An antibody Fv against a putative transcriptional regulator from Acetomicrobium

The surface that this antibody covers on its target, a putative transcriptional regulator from Acetomicrobium, consists mainly of two helices and the short loop between them. It is rich in arginine, with leucine and methionine among the charged groups. The structures and outcomes described here all come from computation, not from measurements of affinity.

Target sequence: MSLGVRIKRLRHLRGLTQRELATMVGVSPGYIQALESNKRTGSLELMRKLADALGTDLSSLLDEAQRKQSKVYLDDLLSDEGTEIWYKGRKLDPRDTAMLARILDAILEHRLGE

Starting design: VH: QVQLVESGGGLVQPGGSLRLSCAASGFKISSHFMSWVRQAPGKGLEWVSAIARDPLNTYYADSVKGRFTISRDNSKNTLYLQMNSLRAEDTAVYYCARRPNDDDPNDNKEVWGQGTLVTVSS VL: QSALTQPASVSGSPGQSITISCTGTSSDILSKYGSSWYQQHPGKAPKLMIYGVNIRPSGVSNRFSGSKSGNTASLTISGLQAGDEADYYCSSPFGPETPGVFGTGTKVEIK

Predicted complex (target, then binder):
Amino acid sequence: MSLGVRIKRLRHLRGLTQRELATMVGVSPGYIQALESNKRTGSLELMRKLADALGTDLSSLLDEAQRKQSKVYLDDLLSDEGTEIWYKGRKLDPRDTAMLARILDAILEHRLGE
Amino acid sequence: QVQLVESGGGLVQPGGSLRLSCAASGFKISSHFMSWVRQAPGKGLEWVSAIARDPLNTYYADSVKGRFTISRDNSKNTLYLQMNSLRAEDTAVYYCARRPNDDDPNDNKEVWGQGTLVTVSS
Amino acid sequence: QSALTQPASVSGSPGQSITISCTGTSSDILSKYGSSWYQQHPGKAPKLMIYGVNIRPSGVSNRFSGSKSGNTASLTISGLQAGDEADYYCSSPFGPETPGVFGTGTKVEIK
């Protein structure tokens, strides 16, 4: 989940408008819209203000909170060439990951079709 | 037009239960932050409970925690407040309200119902 | 008691400007989370007049304006009219223990 989507979801959880959040952190409403759509990135100081306004801590707002989640999105993982995948002491190459994705698709189509 | 209508108020004895309903029209309650606010006769406004778009995110005033439960039924477009273990101090007009939301300029206003009276008396 | 304190009443003459104050009693709620203002006539539901410190919803007269200084929010009503006679509540989206809190309320009287 992108930082902008996390800001938007947390804002919704608190029942805040973009204008209210903008006032809380000292930026324009358009700047909040740009952050939430990932068209801008804010300073670390702005991220602290956002975390405070949204009732969360800075690490939960930033990428560290994502790493603590128990969810793994296999389609993202298997398509990410920047991440090495190892199984039983062997590194999977792109051919292996493409094959694995097709096998997973077939398993899920069969099981859900039951 | 956008409207909220509360129902389910009435007279109840202390320790009793009531379920308030808030029927919404002109918008989907699943897309909005919704709340219950009460006002005792001759007194000020008091926030009671709220529910986010994600229904697992609920909020309660300390005075009602453990006794009241907010919920919603998206298929009926209706917000609920289940009130248990009622006390005399719960006597009030109960309003439901929709928080403003500027994500959608066509559906961004705060909306209040007209209220439903709950009287807790022996 | 309420975390937001208001004067019990404020009065003014037709055409004058009045200001209603709202002060956080034990925290920086208003400086941190901002403020809203509601108007309520007898027997009616509250109406949102100001949110986000100084934002007027569409349909609210520009005679109503909001401001803040530290942990104090203010509602100013200019060009006071008979229809402005009502109860006014400040509010914050985040209270110490709740997603919102209301102030103690102020009755505006026209003399």

Binder residues are marked HC (heavy chain) or LC (light chain) and numbered sequentially along each chain; unmarked residues belong to the target. Initially, HC CDR2 lies against His12 and Leu13, HC CDR3 reaches from Arg11 to Glu20, and the light chain covers a stretch from Arg14 to Met24. Each trial modifies, and is compared with, the best design so far.

The first trial is LC Lys32Arg/Gly52Arg. The CDR1 lysine grazes Met24 and Asp52, and the CDR2 glycine grazes Glu20 and Thr23. The predicted call is much worse, with no reliable binding pose. An arginine may be too large for the space at LC 52, although the two mutations cannot be separated.

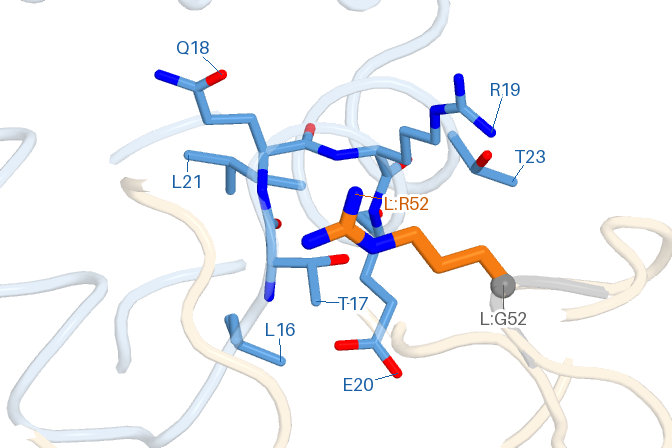
LC Gly52Arg is overlaid on the earlier pose near Arg19, Glu20 and Thr23, with the old side chain gray, the new one orange and target residues blue. Dashes in these pictures mark polar contacts in a single prediction; the discussion ignores those that don't recur across predictions.

LC Tyr33Asp/Phe94Gln replaces a CDR1 ring resting on Met24 and Ala53 and a CDR3 ring resting on Arg14. The pair is expected to weaken binding, and the model cannot place the variant with confidence. Small polar groups probably make poor substitutes for aromatic faces against methionine and arginine.

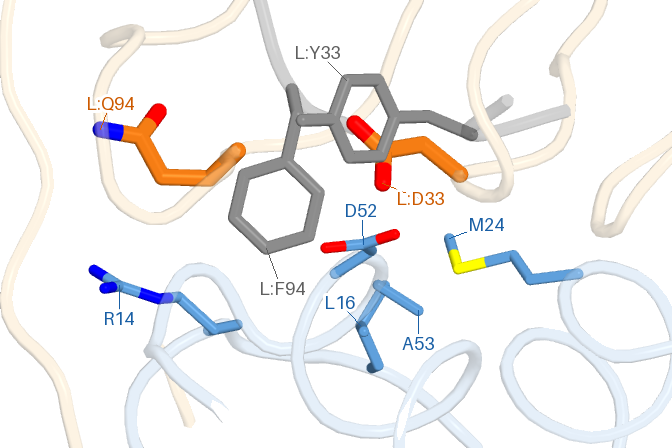
LC Tyr33Asp/Phe94Gln is overlaid on the earlier pose near Arg14, Met24 and Ala53.

The next trial joins HC Arg53Gln to LC Ile55Tyr, both in CDR2 loops. The arginine packs against His12 and hydrogen-bonds to it, while the isoleucine touches Arg19. Incorporating both is predicted to boost affinity, and they are carried forward. The glutamine keeps the packing without the hydrogen bond, the tyrosine spans Arg19 and Pro29, and HC Asp103 gains a salt bridge to Lys8. Shedding positive charge beside a basic helix may help, as may the broader ring.

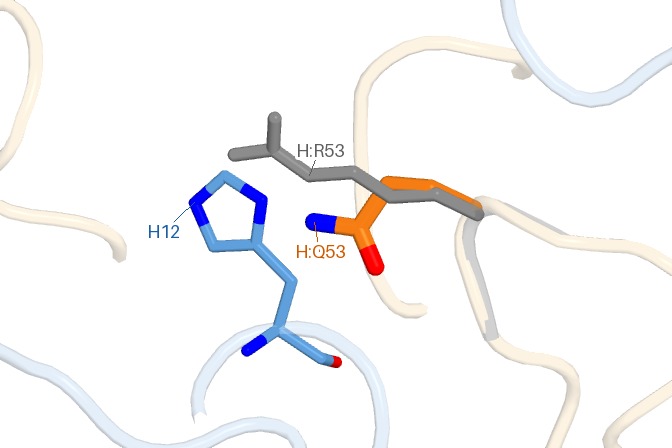
HC Arg53Gln is shown beside His12, with the old binder overlaid on the new pose.

HC Asp102Tyr with LC Tyr55Glu alters that new tyrosine and a CDR3 aspartate. The aspartate lies against Thr17 and Gln18, hydrogen-bonds to the backbone of Gln18 and Arg19, and forms a salt bridge with Arg19. The computed verdict is far worse, and no dependable pose emerges. A carboxylate suits the exposed backbone amides at the start of a helix, a role that tyrosine is unlikely to fill.

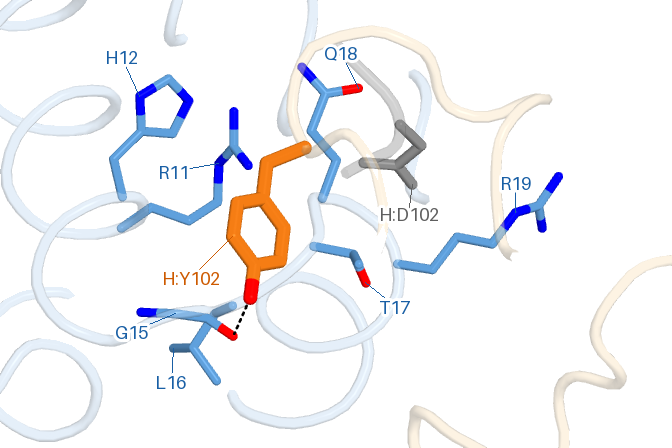
HC Asp102Tyr is shown near Thr17, Gln18 and Arg19.

In HC Asp54Phe with LC Pro93Gly, the original CDR2 aspartate only brushes Arg9 and Leu13, and the CDR3 proline sits against Leu16. Binding is expected to weaken greatly. The phenylalanine packs against Arg9 and Leu13, but the glycine makes no lasting contact, and the binder loses interactions with Lys8, Met24 and Pro29. Uncovering Leu16 and loosening the loop may outweigh the added packing.

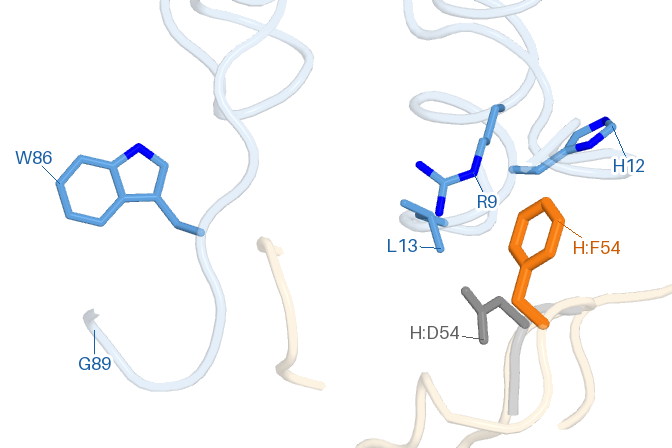
HC Asp54Phe is shown beside Arg9, His12 and Leu13.

HC Asp103Val is paired with LC Phe94Trp. This CDR3 aspartate forms salt bridges with Lys8 and Arg11 and a hydrogen bond with His12, despite the like charge of Glu36 nearby; the phenylalanine now hydrogen-bonds to Arg14 through its backbone. Incorporating the pair is predicted to reduce affinity. The tryptophan bonds to and packs against Arg14, whereas the valine has no persistent partner. HC Asp102 switches its salt bridge from Arg19 to Arg11, but this apparently does not replace the lost carboxylate.

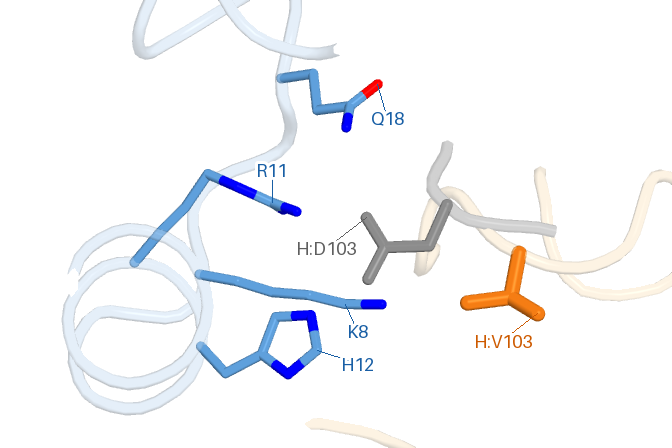
HC Asp103Val is shown near Lys8, Arg11 and His12.

HC Phe33Gly with LC Phe94Leu removes the CDR1 ring covering Leu13, Arg14 and Gly15, along with the light-chain ring beside Arg14. The prediction is much worse, with no trustworthy pose. Gly15 has no side chain and leaves the target backbone open to a flat ring, so a glycine opposite it probably leaves a gap.

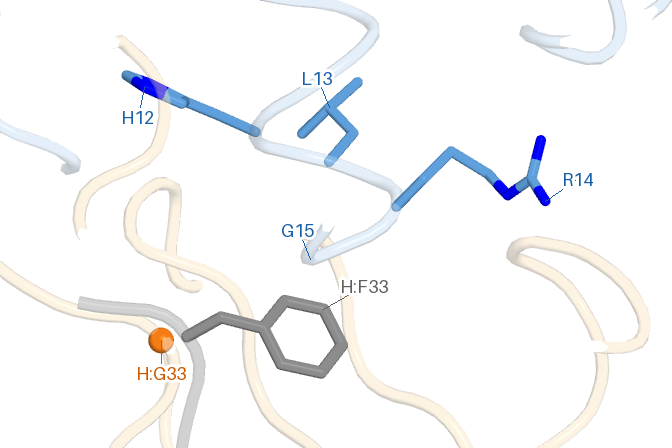
HC Phe33Gly is overlaid on the earlier pose near Leu13, Arg14 and Gly15.

HC Asn57Ala/Pro100Arg changes a CDR2 asparagine touching Leu13 and a CDR3 proline touching Thr17. The pair is expected to improve binding and joins the best design so far. The alanine hardly reaches Leu13, but the arginine keeps the Thr17 contact and takes over the Glu20 salt bridge from HC Arg99, which now packs against Gly15. LC Tyr51 gains a hydrogen bond to Arg19, while the Lys8 salt bridge lapses. Better pairing with Glu20 is a plausible cause, though neither mutation is tried alone.

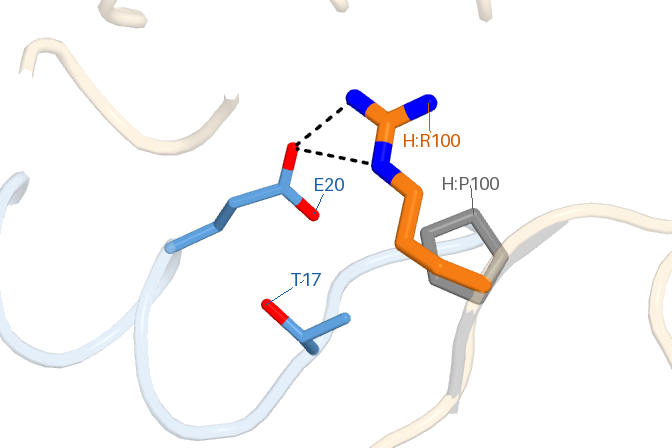
HC Pro100Arg is shown beside Thr17 and Glu20.

HC Asp103Tyr comes next, with LC Tyr51Thr/Tyr55Phe. The aspartate binds Arg11 and His12, the framework residue LC Tyr51 lies across Thr17, Arg19 and Glu20, and LC Tyr55 rests on Arg19. Together these are predicted to reduce affinity sharply, and the pose becomes uncertain. Losing both a charge pair and a broad aromatic contact seems likelier to matter than losing the hydroxyl at LC 55.

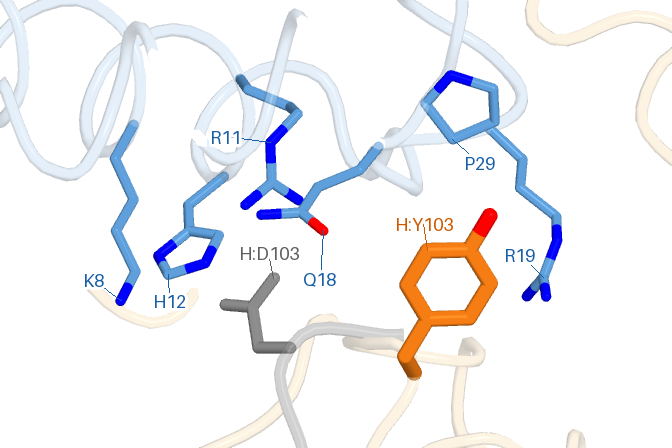
HC Asp103Tyr is overlaid on the earlier pose near Lys8, Arg11 and His12.

HC Phe33Tyr/Asp102Ser with LC Gly52Ala alters the ring on Arg14 and Gly15, the aspartate at the Gln18 and Arg19 backbone, and the glycine near Glu20 and Thr23. The modelled outcome is far worse, without a credible pose. Serine lacks the charge that suits the start of the helix, and the added tyrosine hydroxyl may crowd the target loop.

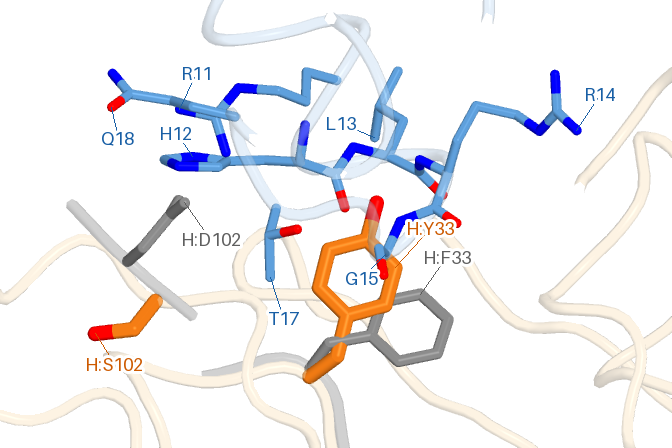
HC Phe33Tyr/Asp102Ser is overlaid on the earlier pose near Arg14, Gly15, Thr17 and Gln18.

In LC Gly34Pro/Pro93His/Glu97Tyr, only the original proline has a steady contact, with Leu16; the CDR1 glycine and CDR3 glutamate have none. The set is expected to improve binding and is kept. The new proline packs against Glu20 and Met24, the histidine retains Leu16 and hydrogen-bonds to the Arg14 backbone, and the tyrosine rests on Arg14. LC Pro96 also reaches Gly55. The wider coverage appears to outweigh the loss of the salt bridge and side-chain hydrogen bond to Arg19.

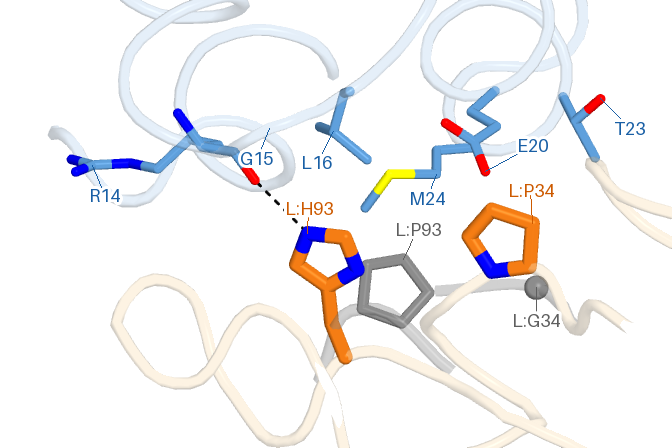
LC Gly34Pro/Pro93His is shown near Arg14, Leu16, Glu20 and Met24.

HC Asp102Glu with LC Tyr51Ile lengthens the acid at Thr17, Gln18 and Arg19 and replaces the ring across Thr17, Arg19 and Glu20. Affinity is predicted to fall steeply. The glutamate reproduces the aspartate's contacts, but the isoleucine misses Arg19, and the salt bridge from HC Arg100 to Glu20 and the Gly55 contact disappear. Either the longer acid or the smaller hydrophobic group may shift the fit.

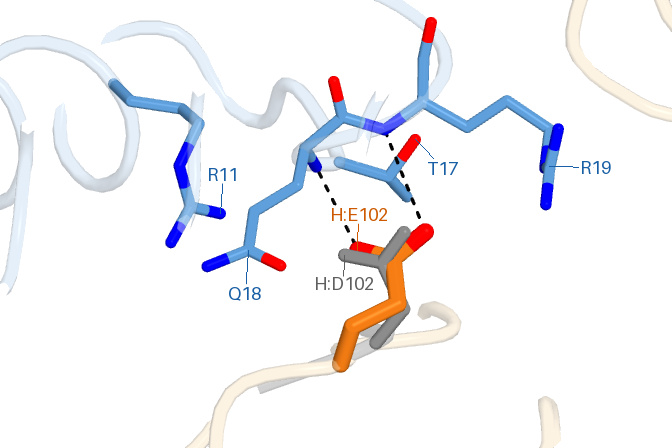
HC Asp102Glu is shown beside Thr17, Gln18 and Arg19.

HC Gln53Thr/Asn101Tyr changes the glutamine against His12 and a CDR3 asparagine that skims Arg11, His12 and Thr17. The predicted call is worse. The threonine loses His12, but the tyrosine picks it up and the polar bonds to Arg19 return, so the contacts do not readily explain the decline.

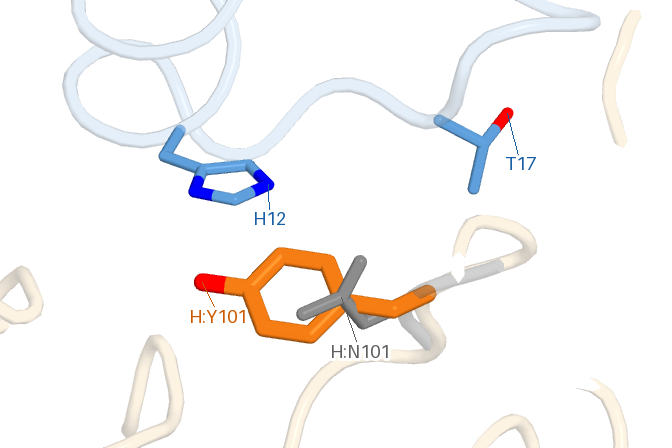
HC Asn101Tyr is shown near His12 and Thr17, with the old binder overlaid on the new pose.

HC Asp103Leu with LC Tyr33Ala/Tyr55Glu removes the acid bound to Arg11 and His12 and the rings on Met24 and Arg19. These mutations are expected to weaken binding severely. The binder adopts a different pose, with the leucine against Arg6 and Leu10, the alanine just reaching Arg14, and the glutamate just reaching Leu13. Too little may remain to hold the original orientation.

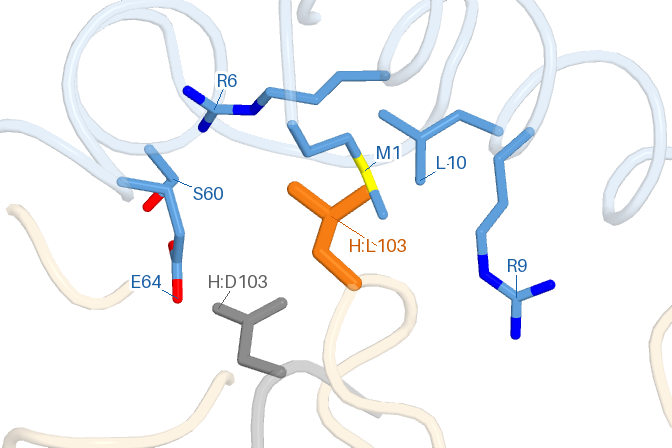
HC Asp103Leu is shown near Arg6 and Leu10, with the old binder overlaid on the new pose.

LC Gly52Ala/Tyr97Pro/Pro99Ala changes the glycine near Glu20 and Thr23, the tyrosine on Arg14, and a CDR3 proline that grazes Arg14. Incorporating them is predicted to leave affinity about the same, and they are not adopted. LC Ala52 packs against Arg19 and Glu20, while the two CDR3 positions lose contact and LC Pro96 leaves Gly55. Gains and losses may cancel, or all may be minor. The tolerance of alanine here suggests that the heavy-chain mutations caused the earlier decline involving LC Gly52Ala.

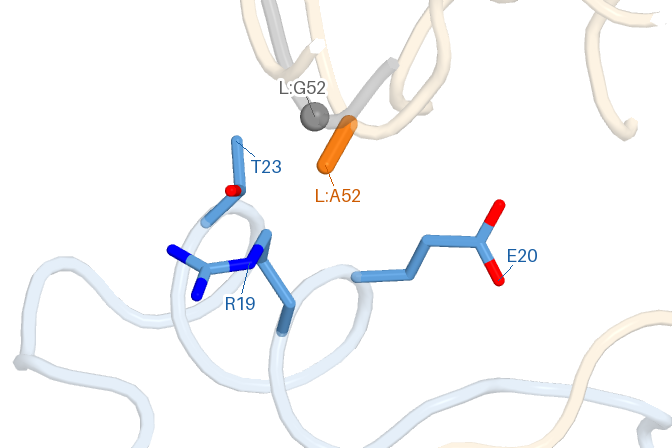
LC Gly52Ala is shown beside Arg19, Glu20 and Thr23.

HC Phe33Leu/Asp54Gly/Asp102Gly replaces the ring on Gly15, an aspartate now salt-bridged to Arg9, and the aspartate at the Gln18 and Arg19 backbone. The computed result is worse. The leucine scarcely meets Gly15 and HC Gly54 has no stable contact, while HC Gly102 hydrogen-bonds to Arg11 and Gln18 through its own backbone. These bonds probably compensate only partly for the missing ring and acids.

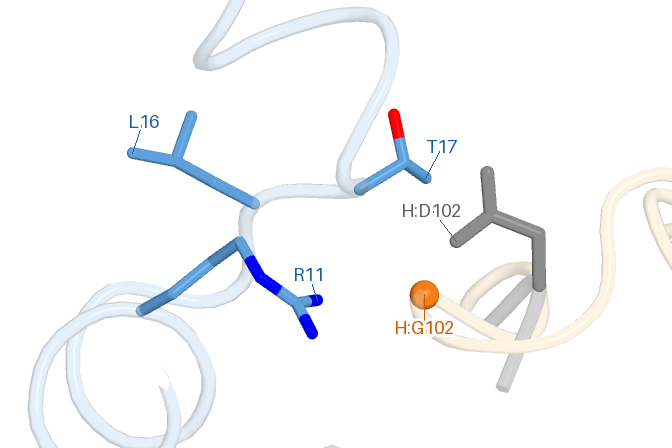
HC Asp102Gly is shown near Arg11, Leu16 and Thr17, with the old binder overlaid on the new pose.

The best design overall carries HC Arg53Gln/Asn57Ala/Pro100Arg and LC Gly34Pro/Ile55Tyr/Pro93His/Glu97Tyr. It is predicted to bind far better than the starting design, and its interface is modelled with confidence.

Final design: VH: QVQLVESGGGLVQPGGSLRLSCAASGFKISSHFMSWVRQAPGKGLEWVSAIAQDPLATYYADSVKGRFTISRDNSKNTLYLQMNSLRAEDTAVYYCARRRNDDDPNDNKEVWGQGTLVTVSS VL: QSALTQPASVSGSPGQSITISCTGTSSDILSKYPSSWYQQHPGKAPKLMIYGVNYRPSGVSNRFSGSKSGNTASLTISGLQAGDEADYYCSSHFGPYTPGVFGTGTKVEIK

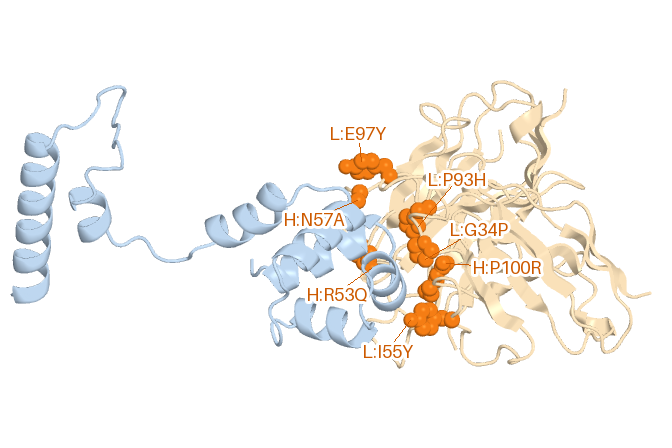
The final complex is shown with the target pale blue, the binder pale orange, and side chains that differ from the start as orange spheres.

On this target, the predictions favor acids facing the first helix and the start of the second: HC Asp54 at Arg9, HC Asp103 at Arg11 and His12, and HC Asp102 at the Gln18 and Arg19 backbone. Positive charge fits opposite Glu20, as HC Arg100 illustrates, while a neutral glutamine serves beside His12. The connecting loop suits a flat HC Phe33 on Gly15, hydrogen bonds to its backbone from HC Tyr59, HC Arg99 and LC His93, and cover for Leu16. Along the second helix, the preferred partners are rings: LC Tyr33, Pro34, Tyr51 and Tyr55.

Because every trial combines mutations, these preferences remain inferences. The predictions argue against replacing HC Asp102 or Asp103, even with glutamate at HC 102, against altering HC Phe33 or LC Phe94, against shrinking the tyrosines along the second helix, and against a bulky residue at LC 52.